The target is UPF0102 protein DDY13_06265 from Cytophagales, or possibly one domain of it.

Target sequence: MRNNTQLGQEGEKIAMDYLIREGYEILHQNYRHKRSEIDLIAKKKGVVVFVEVKMRSSVNFGQPEEAVDEKKEEQIMMGAEAYIEQENWSGPLRFDILSIVKNKSRVEEIRHFVDAFG

Starting nanobody, numbered sequentially along the chain: QVQLQESGGGLVQAGGSLRLSCTASGRTGNILTMGWFRQAPGKDREFVAAIGWYLGDTDNAGSVKGRFTISRDNAKNTVYLQMNSLKPEDTAVYYCAASNNSNSTSESDYDYWGQGTQVTVSS

In silico complex, binder last:
């Protein structure tokens, strides 16, 4: 049985590849500040984007797991504030969800929810 | 938004080898499958091989299984078709194609097409 760390790393790799192929620059992977963790930080057309990556199997299709709950949202927002202060960023921000459906050893679907929270 | 460019075609003797390349450019994130099709003179275009864009799973038509290998180089947004043990019946225009669907062997599921590259196998 694959542990959650290995599954999270697979999902983050796929998400990073997707973003690069969509023209994003990857700024940071697994950014951590105190108790907050941000899966990916990227940039495109002058906007810094904080990305929450969700990976699920096709057997879980239709479950309401594609939203970020309020607690996770607050955690990400705190991390984002730390990141922009660290980098002296004063431009626009955006918070996205990338949802990846994987079946065995193949990607079945990728959905990019632009401006999904925040 | 996606453009595909094939290269590597040419004339080769039976029993020989050839490697085709296809480079994808543009907004390629929604592509889930890259594939090769071929069309011989007077015949319908037929599936040859496909590869999953993100994880590299492959599928081959029975007629080329064991002789052709599809692979990818993610850093170059390129897929390859290594064609070994070539036969005169492999003579065709080979087309690179891309699909927003996973595991597609159906021509109608492919959204983007290259211009094709001629492969000619002489006896």
């Amino acid at each position: 049985m694959r542990n959650n760390t290995q599954l999270g790393q697979e999902g983050e790799k796929i998400a990073m590849d997707y973003l690069i192929r969509e023209g994003y620059e990857i700024l940071h992977q697994n950014y951590r500040h105190k108790r907050s963790e941000i899966d990916l930080i990227a940039k495109k057309k002058g906007v810094v984007v904080f990305v929450e990556v969700k990976m699920r199997s096709s057997v879980n299709f239709g479950q309401p797991e594609e939203a970020v709950d309020e607690k996770k949202e607050e955690q990400i927002m705190m991390g984002a504030e730390a990141y922009i202060e660290q980098e002296n960023w004063s431009g626009p921000l955006r918070f996205d969800i990338l949802s990846i459906v994987k079946n065995k050893s193949r990607v079945e679907e990728i959905r990019h929810f632009v401006d999904a929270f925040g | 938004q996606v453009q595909l460019q094939e290269s590597g075609g040419g004339l080769v003797q039976a029993g020989g080898s050839l490697r085709l390349s296809c480079t994808a450019s543009g907004r390629t994130g929604n592509i889930l499958t890259m594939g090769w099709f071929r069309q011989a003179p007077g015949k319908d275009r037929e599936f040859v091989a496909a590869i999953g864009w993100y994880l590299g799973d492959t599928d081959n038509a029975g007629s080329v299984k064991g002789r052709f290998t599809i692979s990818r180089d993610n850093a170059k947004n390129t897929v390859y078709l290594q064609m070994n043990s070539l036969k005169p019946e492999d003579t065709a225009v080979y087309y690179c194609a891309a699909s927003n669907n996973s595991n597609s062997t159906s021509e109608s599921d492919y959204d983007y097409w290259g211009q094709g590259t001629q492969v000619t196998v002489s006896s």

All structures here are computed, and every reported effect rests on a model's assessment of the interface rather than on a measurement.

## Variant 1: position 27

The binder's Arg27, in CDR1, forms a salt bridge with Glu22 on a target helix but lies near the target's like-charged Lys44. Arg27→Leu is predicted to boost binding, and the variant becomes the running best. Leu27 rests against the target's Arg21, while the binder's framework Asn74 loses its hydrogen bond to that residue. Relief from Lys44 may help, but with two polar contacts lost, the cause is uncertain.

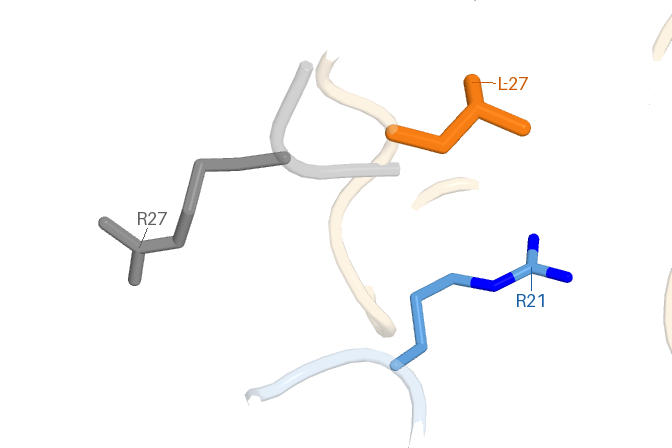
Arg27→Leu beside target Arg21, the old binder overlaid on the new pose, with the old side chain gray, the new one orange and target residues blue. In every panel, a dashed line is a polar contact in that particular model; the discussion ignores those that don't recur across predictions.

## Variant 2: positions 27 and 53

Leu27→Gln and, in CDR2, Trp53→Arg replace two residues that lie against the target's Arg21. Together they are predicted to diminish binding sharply, leaving no reliable pose. Arg53 might repel Arg21, although the loss of leucine could also contribute.

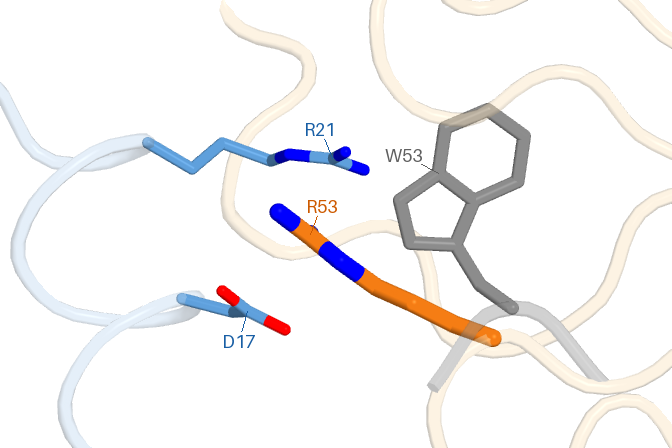
Trp53→Arg overlaid on the earlier pose, near target Asp17 and Arg21.

## Variant 3: position 54

Tyr54→Phe alters a CDR2 ring that sits between the target's helix (Ile14, Asp17, Tyr18) and strand (Val107, Ile110). Predicted binding diminishes. Phenylalanine keeps all these neighbors, and the binder's Leu32 even gains contact with the target's Glu108. The contacts therefore do not explain the drop, though the hydroxyl may suit the polar rim of this patch.

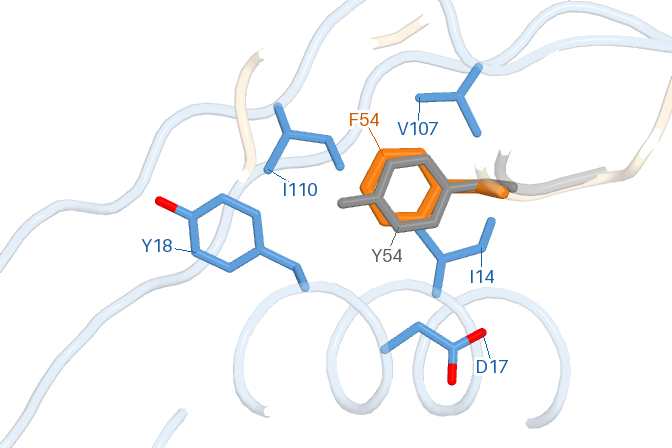
Tyr54→Phe among target Ile14, Asp17, Tyr18, Val107 and Ile110.

## Variant 4: positions 28 and 103

Thr28→His changes a CDR1 residue that only grazes the target's Arg21 and Glu22, and Asn103→Ser changes a CDR3 residue resting on the target's Arg106. Predicted binding is essentially unchanged, so neither is kept. Ser103 holds the Arg106 contact and adds a hydrogen bond, while the His28 backbone and Tyr54 both hydrogen-bond to Arg21. These exposed bonds may merely replace bonds to water.

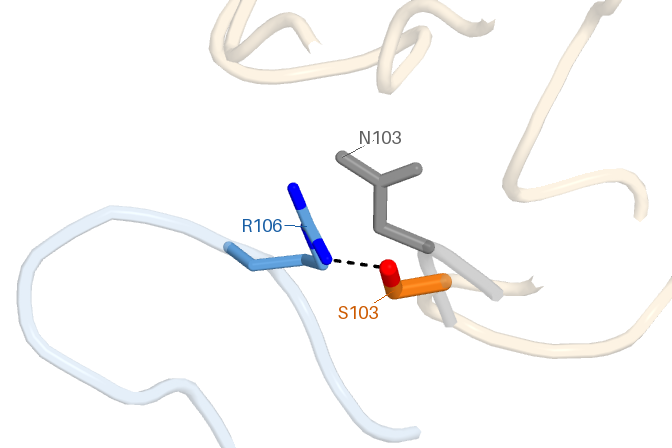
Asn103→Ser beside target Arg106.

## Variant 5: positions 53 and 57

Trp53→Glu removes the ring lying on the target's Arg21. Asp57→Glu lengthens a CDR2 acid that touches the target's Ser105 and forms a salt bridge with Arg106. The pair is predicted to boost binding and joins the running best. Glu53 now forms a salt bridge with Arg21, and Glu57 keeps the one with Arg106. Polar partners plausibly suit both arginines, but the two contributions cannot be separated.

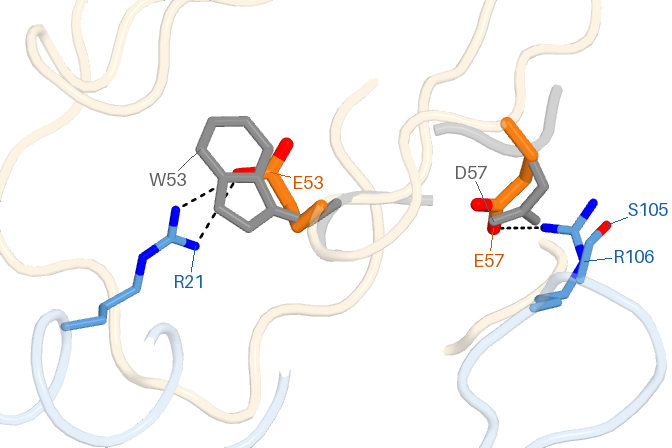
Trp53→Glu and Asp57→Glu with target Arg21, Ser105 and Arg106.

## Variant 6: position 53

Glu53→Gln takes the charge out of the binder's salt bridge with the target's Arg21. The change is predicted to leave binding about level, and Glu53 stays. Gln53 hydrogen-bonds to Arg21 instead, while the binder's Asn103 slips off the target's Arg106. A neutral polar group apparently serves as well as an acid here.

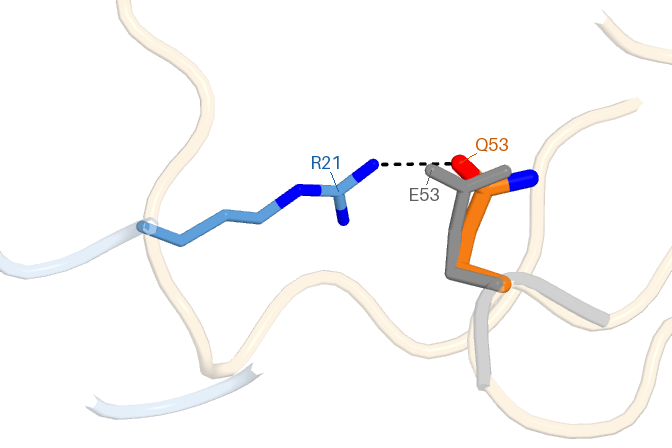
Glu53→Gln beside target Arg21.

## Variant 7: positions 29 and 102

Gly29→Tyr enlarges a CDR1 residue whose backbone hydrogen-bonds to the target's Glu22. In CDR3, Ser102→Ala removes a hydroxyl from a residue that touches the target's Arg106 and hydrogen-bonds to Glu108. Predicted binding diminishes steeply, and the model cannot place the binder with confidence. Crowding at the helix or the missing hydroxyl could be responsible.

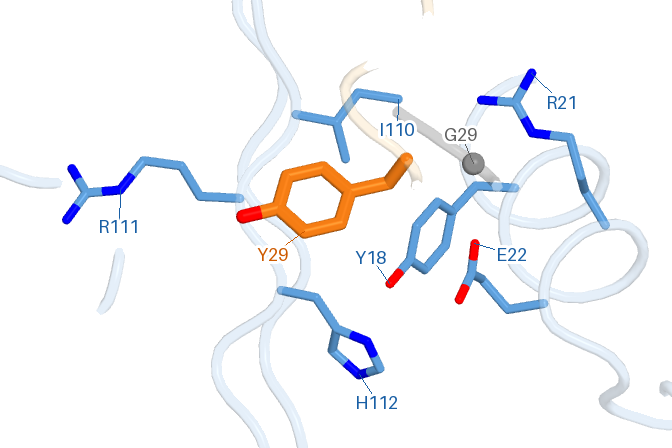
Gly29→Tyr near target Tyr18, Arg21, Glu22, Ile110, Arg111 and His112.

## Variant 8: positions 54 and 102

Tyr54→Ala and Ser102→Gly trim the binder's ring between the target's helix and strand, along with its serine bonded to the target's Glu108. A large loss of binding is predicted, with no dependable pose. Alanine probably leaves Ile14, Val107 and Ile110 poorly covered, while glycine may loosen CDR3.

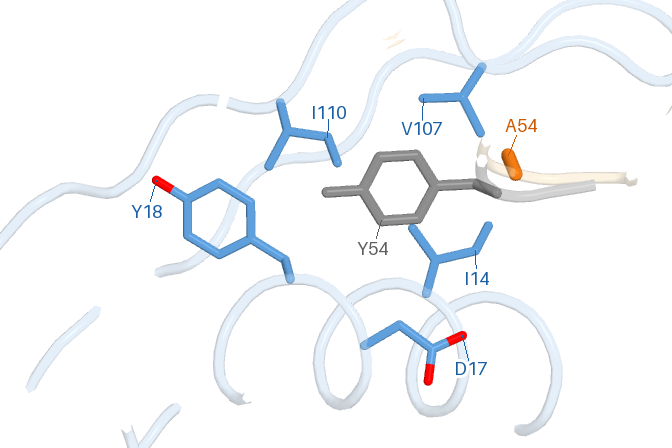
Tyr54→Ala overlaid on the earlier pose, among target Ile14, Asp17, Tyr18, Val107 and Ile110.

## Variant 9: position 104

Ser104→Ala affects a CDR3 residue with no consistent target contact. This single substitution is predicted to diminish binding greatly. Ala104 makes no consistent contact either, but the pose shifts and the binder's Leu27 leaves the target's Arg21. Direct contacts offer no explanation; the serine may support the loop's shape.

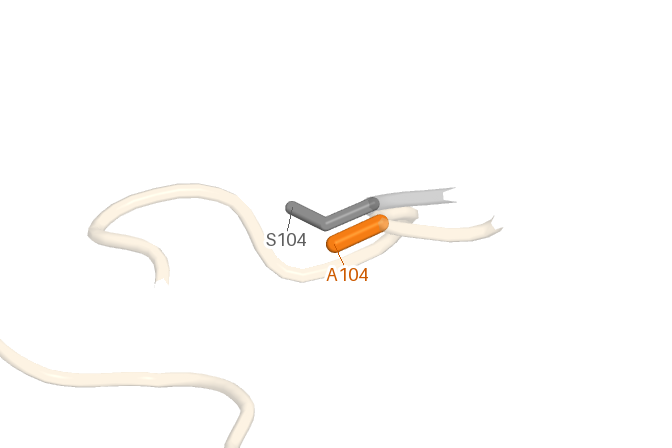
Ser104→Ala, with no target residue near enough to draw.

## Variant 10: positions 31, 32 and 53

Ile31→Thr, Leu32→Tyr and Glu53→Trp come together. In CDR1, Ile31 brushes the target's Arg21 and Leu32 lies against its Val107 and Glu108, while Glu53 pairs with Arg21. The variant is predicted to diminish binding severely and yields no trustworthy pose. Earlier designs accommodate Trp53, so suspicion falls on the CDR1 changes, perhaps tyrosine crowding the strand.

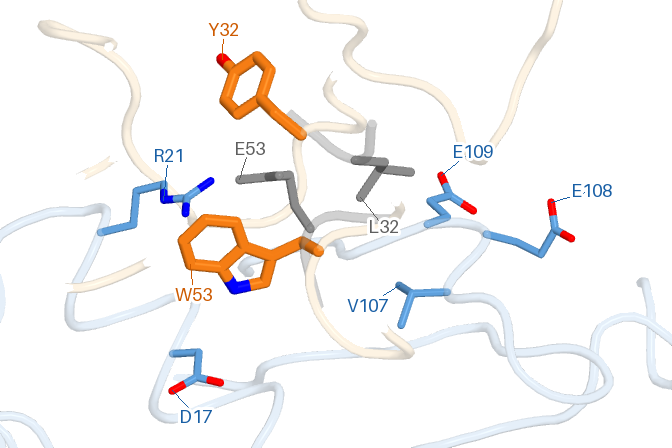
Glu53→Trp and Leu32→Tyr overlaid on the earlier pose, near target Asp17, Arg21, Val107, Glu108 and Glu109.

## Variant 11: positions 30 and 55

Asn30→Asp adds a charge to CDR1 where it skims the target's Tyr18 and Ile110. Leu55→Asn replaces a CDR2 residue nestled among the target's Ile14, Lys102, Ser105, Arg106 and Val107. Predicted binding falls far below the running best, and the pose becomes uncertain. Both substitutions raise polarity beside hydrophobic surface, which may make water costly to displace.

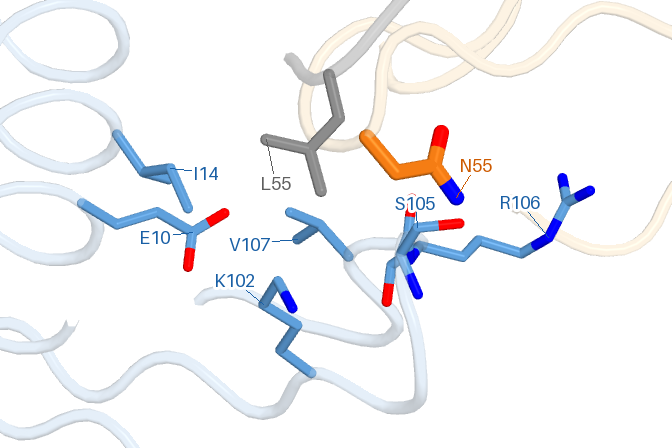
Leu55→Asn overlaid on the earlier pose, near target Glu10, Ile14, Lys102, Ser105, Arg106 and Val107.

## Variant 12: positions 54, 55 and 102

Tyr54→Asp and Leu55→Ser replace both binder residues covering the target's Ile14 and Val107, while Ser102→Arg replaces the serine beside its Arg106 and Glu108. The combination is predicted to diminish binding drastically, with no convincing placement. Hydrophobic cover is probably lost, and the new charges could be repelled by the target's Asp17 and Arg106.

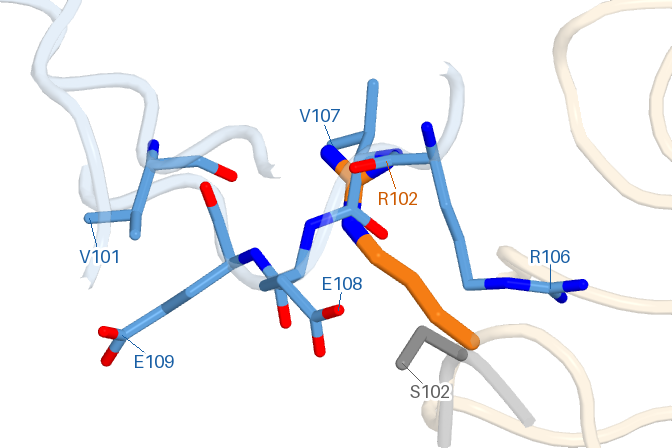
Ser102→Arg overlaid on the earlier pose, near target Val101, Arg106, Val107, Glu108 and Glu109.

## Variant 13: positions 27, 34 and 100

Leu27→Arg restores the starting residue where leucine touches the target's Arg21. Met34→Val in CDR1 and Asn100→Leu in CDR3 change residues without consistent target contacts. A boost in binding is predicted, and all three enter the running best.

Arg27 again pairs with the target's Glu22, still close to Lys44, while Val34 and Leu100 make no consistent contact. Around the target's Arg21, the binder's Thr28 gains a backbone-to-backbone hydrogen bond, Tyr54 gains contact, and Glu53 trades its salt bridge for a hydrogen bond involving backbone. Since leucine outdoes arginine in variant 1, the preference at position 27 may depend on context, or the other two substitutions may help by settling the loops.

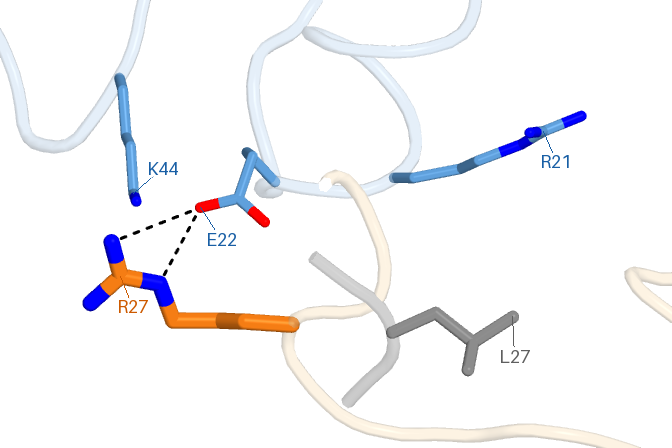
Leu27→Arg near target Arg21, Glu22 and Lys44, with the old binder overlaid on the new pose.

## Variant 14: positions 27, 29 and 32

Arg27→Lys and Gly29→Asn alter the binder's salt bridge and backbone bond to the target's Glu22, and Leu32→Gly removes a side chain touching its Glu108. Binding is predicted to diminish markedly, and no credible pose emerges. As in variant 7, position 29 may lack room for a side chain, though neither variant tests this alone.

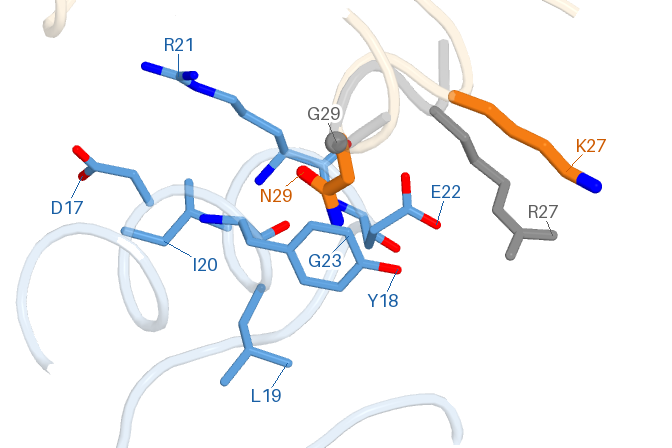
Gly29→Asn and Arg27→Lys overlaid on the earlier pose, along target residues Asp17 to Gly23.

## Variant 15: positions 32, 54 and 55

Leu32→Met, Tyr54→Met and Leu55→Ile keep the binder hydrophobic where it meets the target's Glu108 and the patch around Ile14 and Val107. The model predicts greatly diminished binding and cannot settle on a pose. Shape seems to matter as well as hydrophobicity: methionine lacks a flat ring, and isoleucine branches closer to the backbone than leucine.

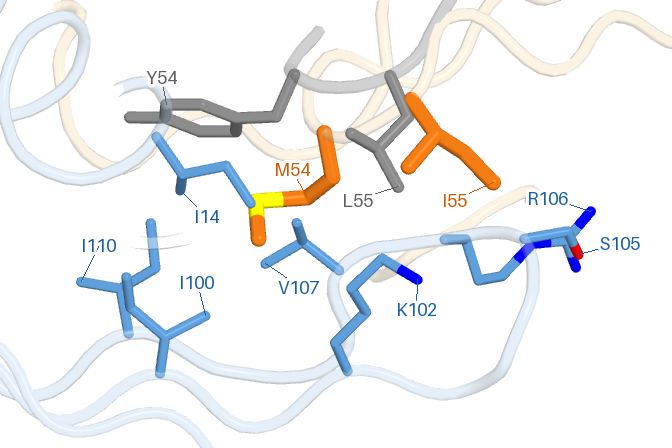
Tyr54→Met and Leu55→Ile overlaid on the earlier pose, near target Ile14, Ile100, Lys102, Ser105, Arg106, Val107 and Ile110.

## Variant 16: position 102

Ser102→Pro replaces the binder's serine that touches the target's Arg106 and hydrogen-bonds to Glu108. On its own, it is predicted to diminish binding heavily, leaving the pose unresolved. Proline has no hydrogen-bond donor and restricts the backbone, so it may both break the bond and distort CDR3.

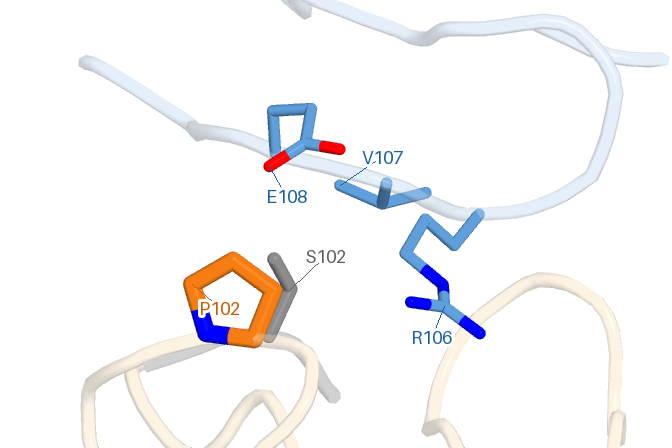
Ser102→Pro overlaid on the earlier pose, beside target Arg106, Val107 and Glu108.

## What the predictions favor

Variant 13 is the best design overall, with a confidently modelled interface and much stronger predicted binding than the start. It differs from the starting nanobody by Met34→Val, Trp53→Glu, Asp57→Glu and Asn100→Leu.

Final sequence: QVQLQESGGGLVQAGGSLRLSCTASGRTGNILTVGWFRQAPGKDREFVAAIGEYLGETDNAGSVKGRFTISRDNAKNTVYLQMNSLKPEDTAVYYCAASLNSNSTSESDYDYWGQGTQVTVSS

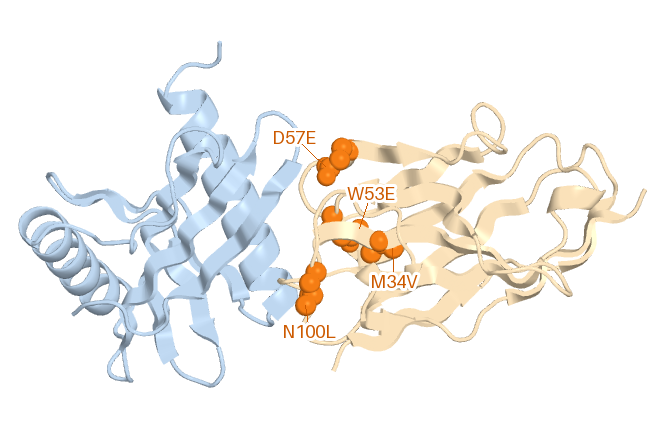
The final complex, with the target pale blue, the binder pale orange and side chains that differ from the start as orange spheres.

The predictions favor close-fitting hydrophobic cover where the target's helix meets its strand, at Ile14, Tyr18, Val107 and Ile110. The binder supplies this with Tyr54 and Leu55, and even phenylalanine at 54 fares worse. Around that patch, they favor an acid at binder position 57 facing the target's Arg106, glutamate or glutamine at 53 facing Arg21, and a small hydrogen-bonding serine at 102 facing Glu108. CDR1 meets the helix through the backbone of Thr28 and Gly29, with either arginine or leucine workable at 27.

The predictions argue against Ser102→Pro and against Ser104→Ala, even though Ser104 makes no consistent contact. On the weaker evidence of combined substitutions, they also discourage small or polar replacements at binder positions 54 and 55, a side chain at 29, replacing Leu32, and a positive charge at 53.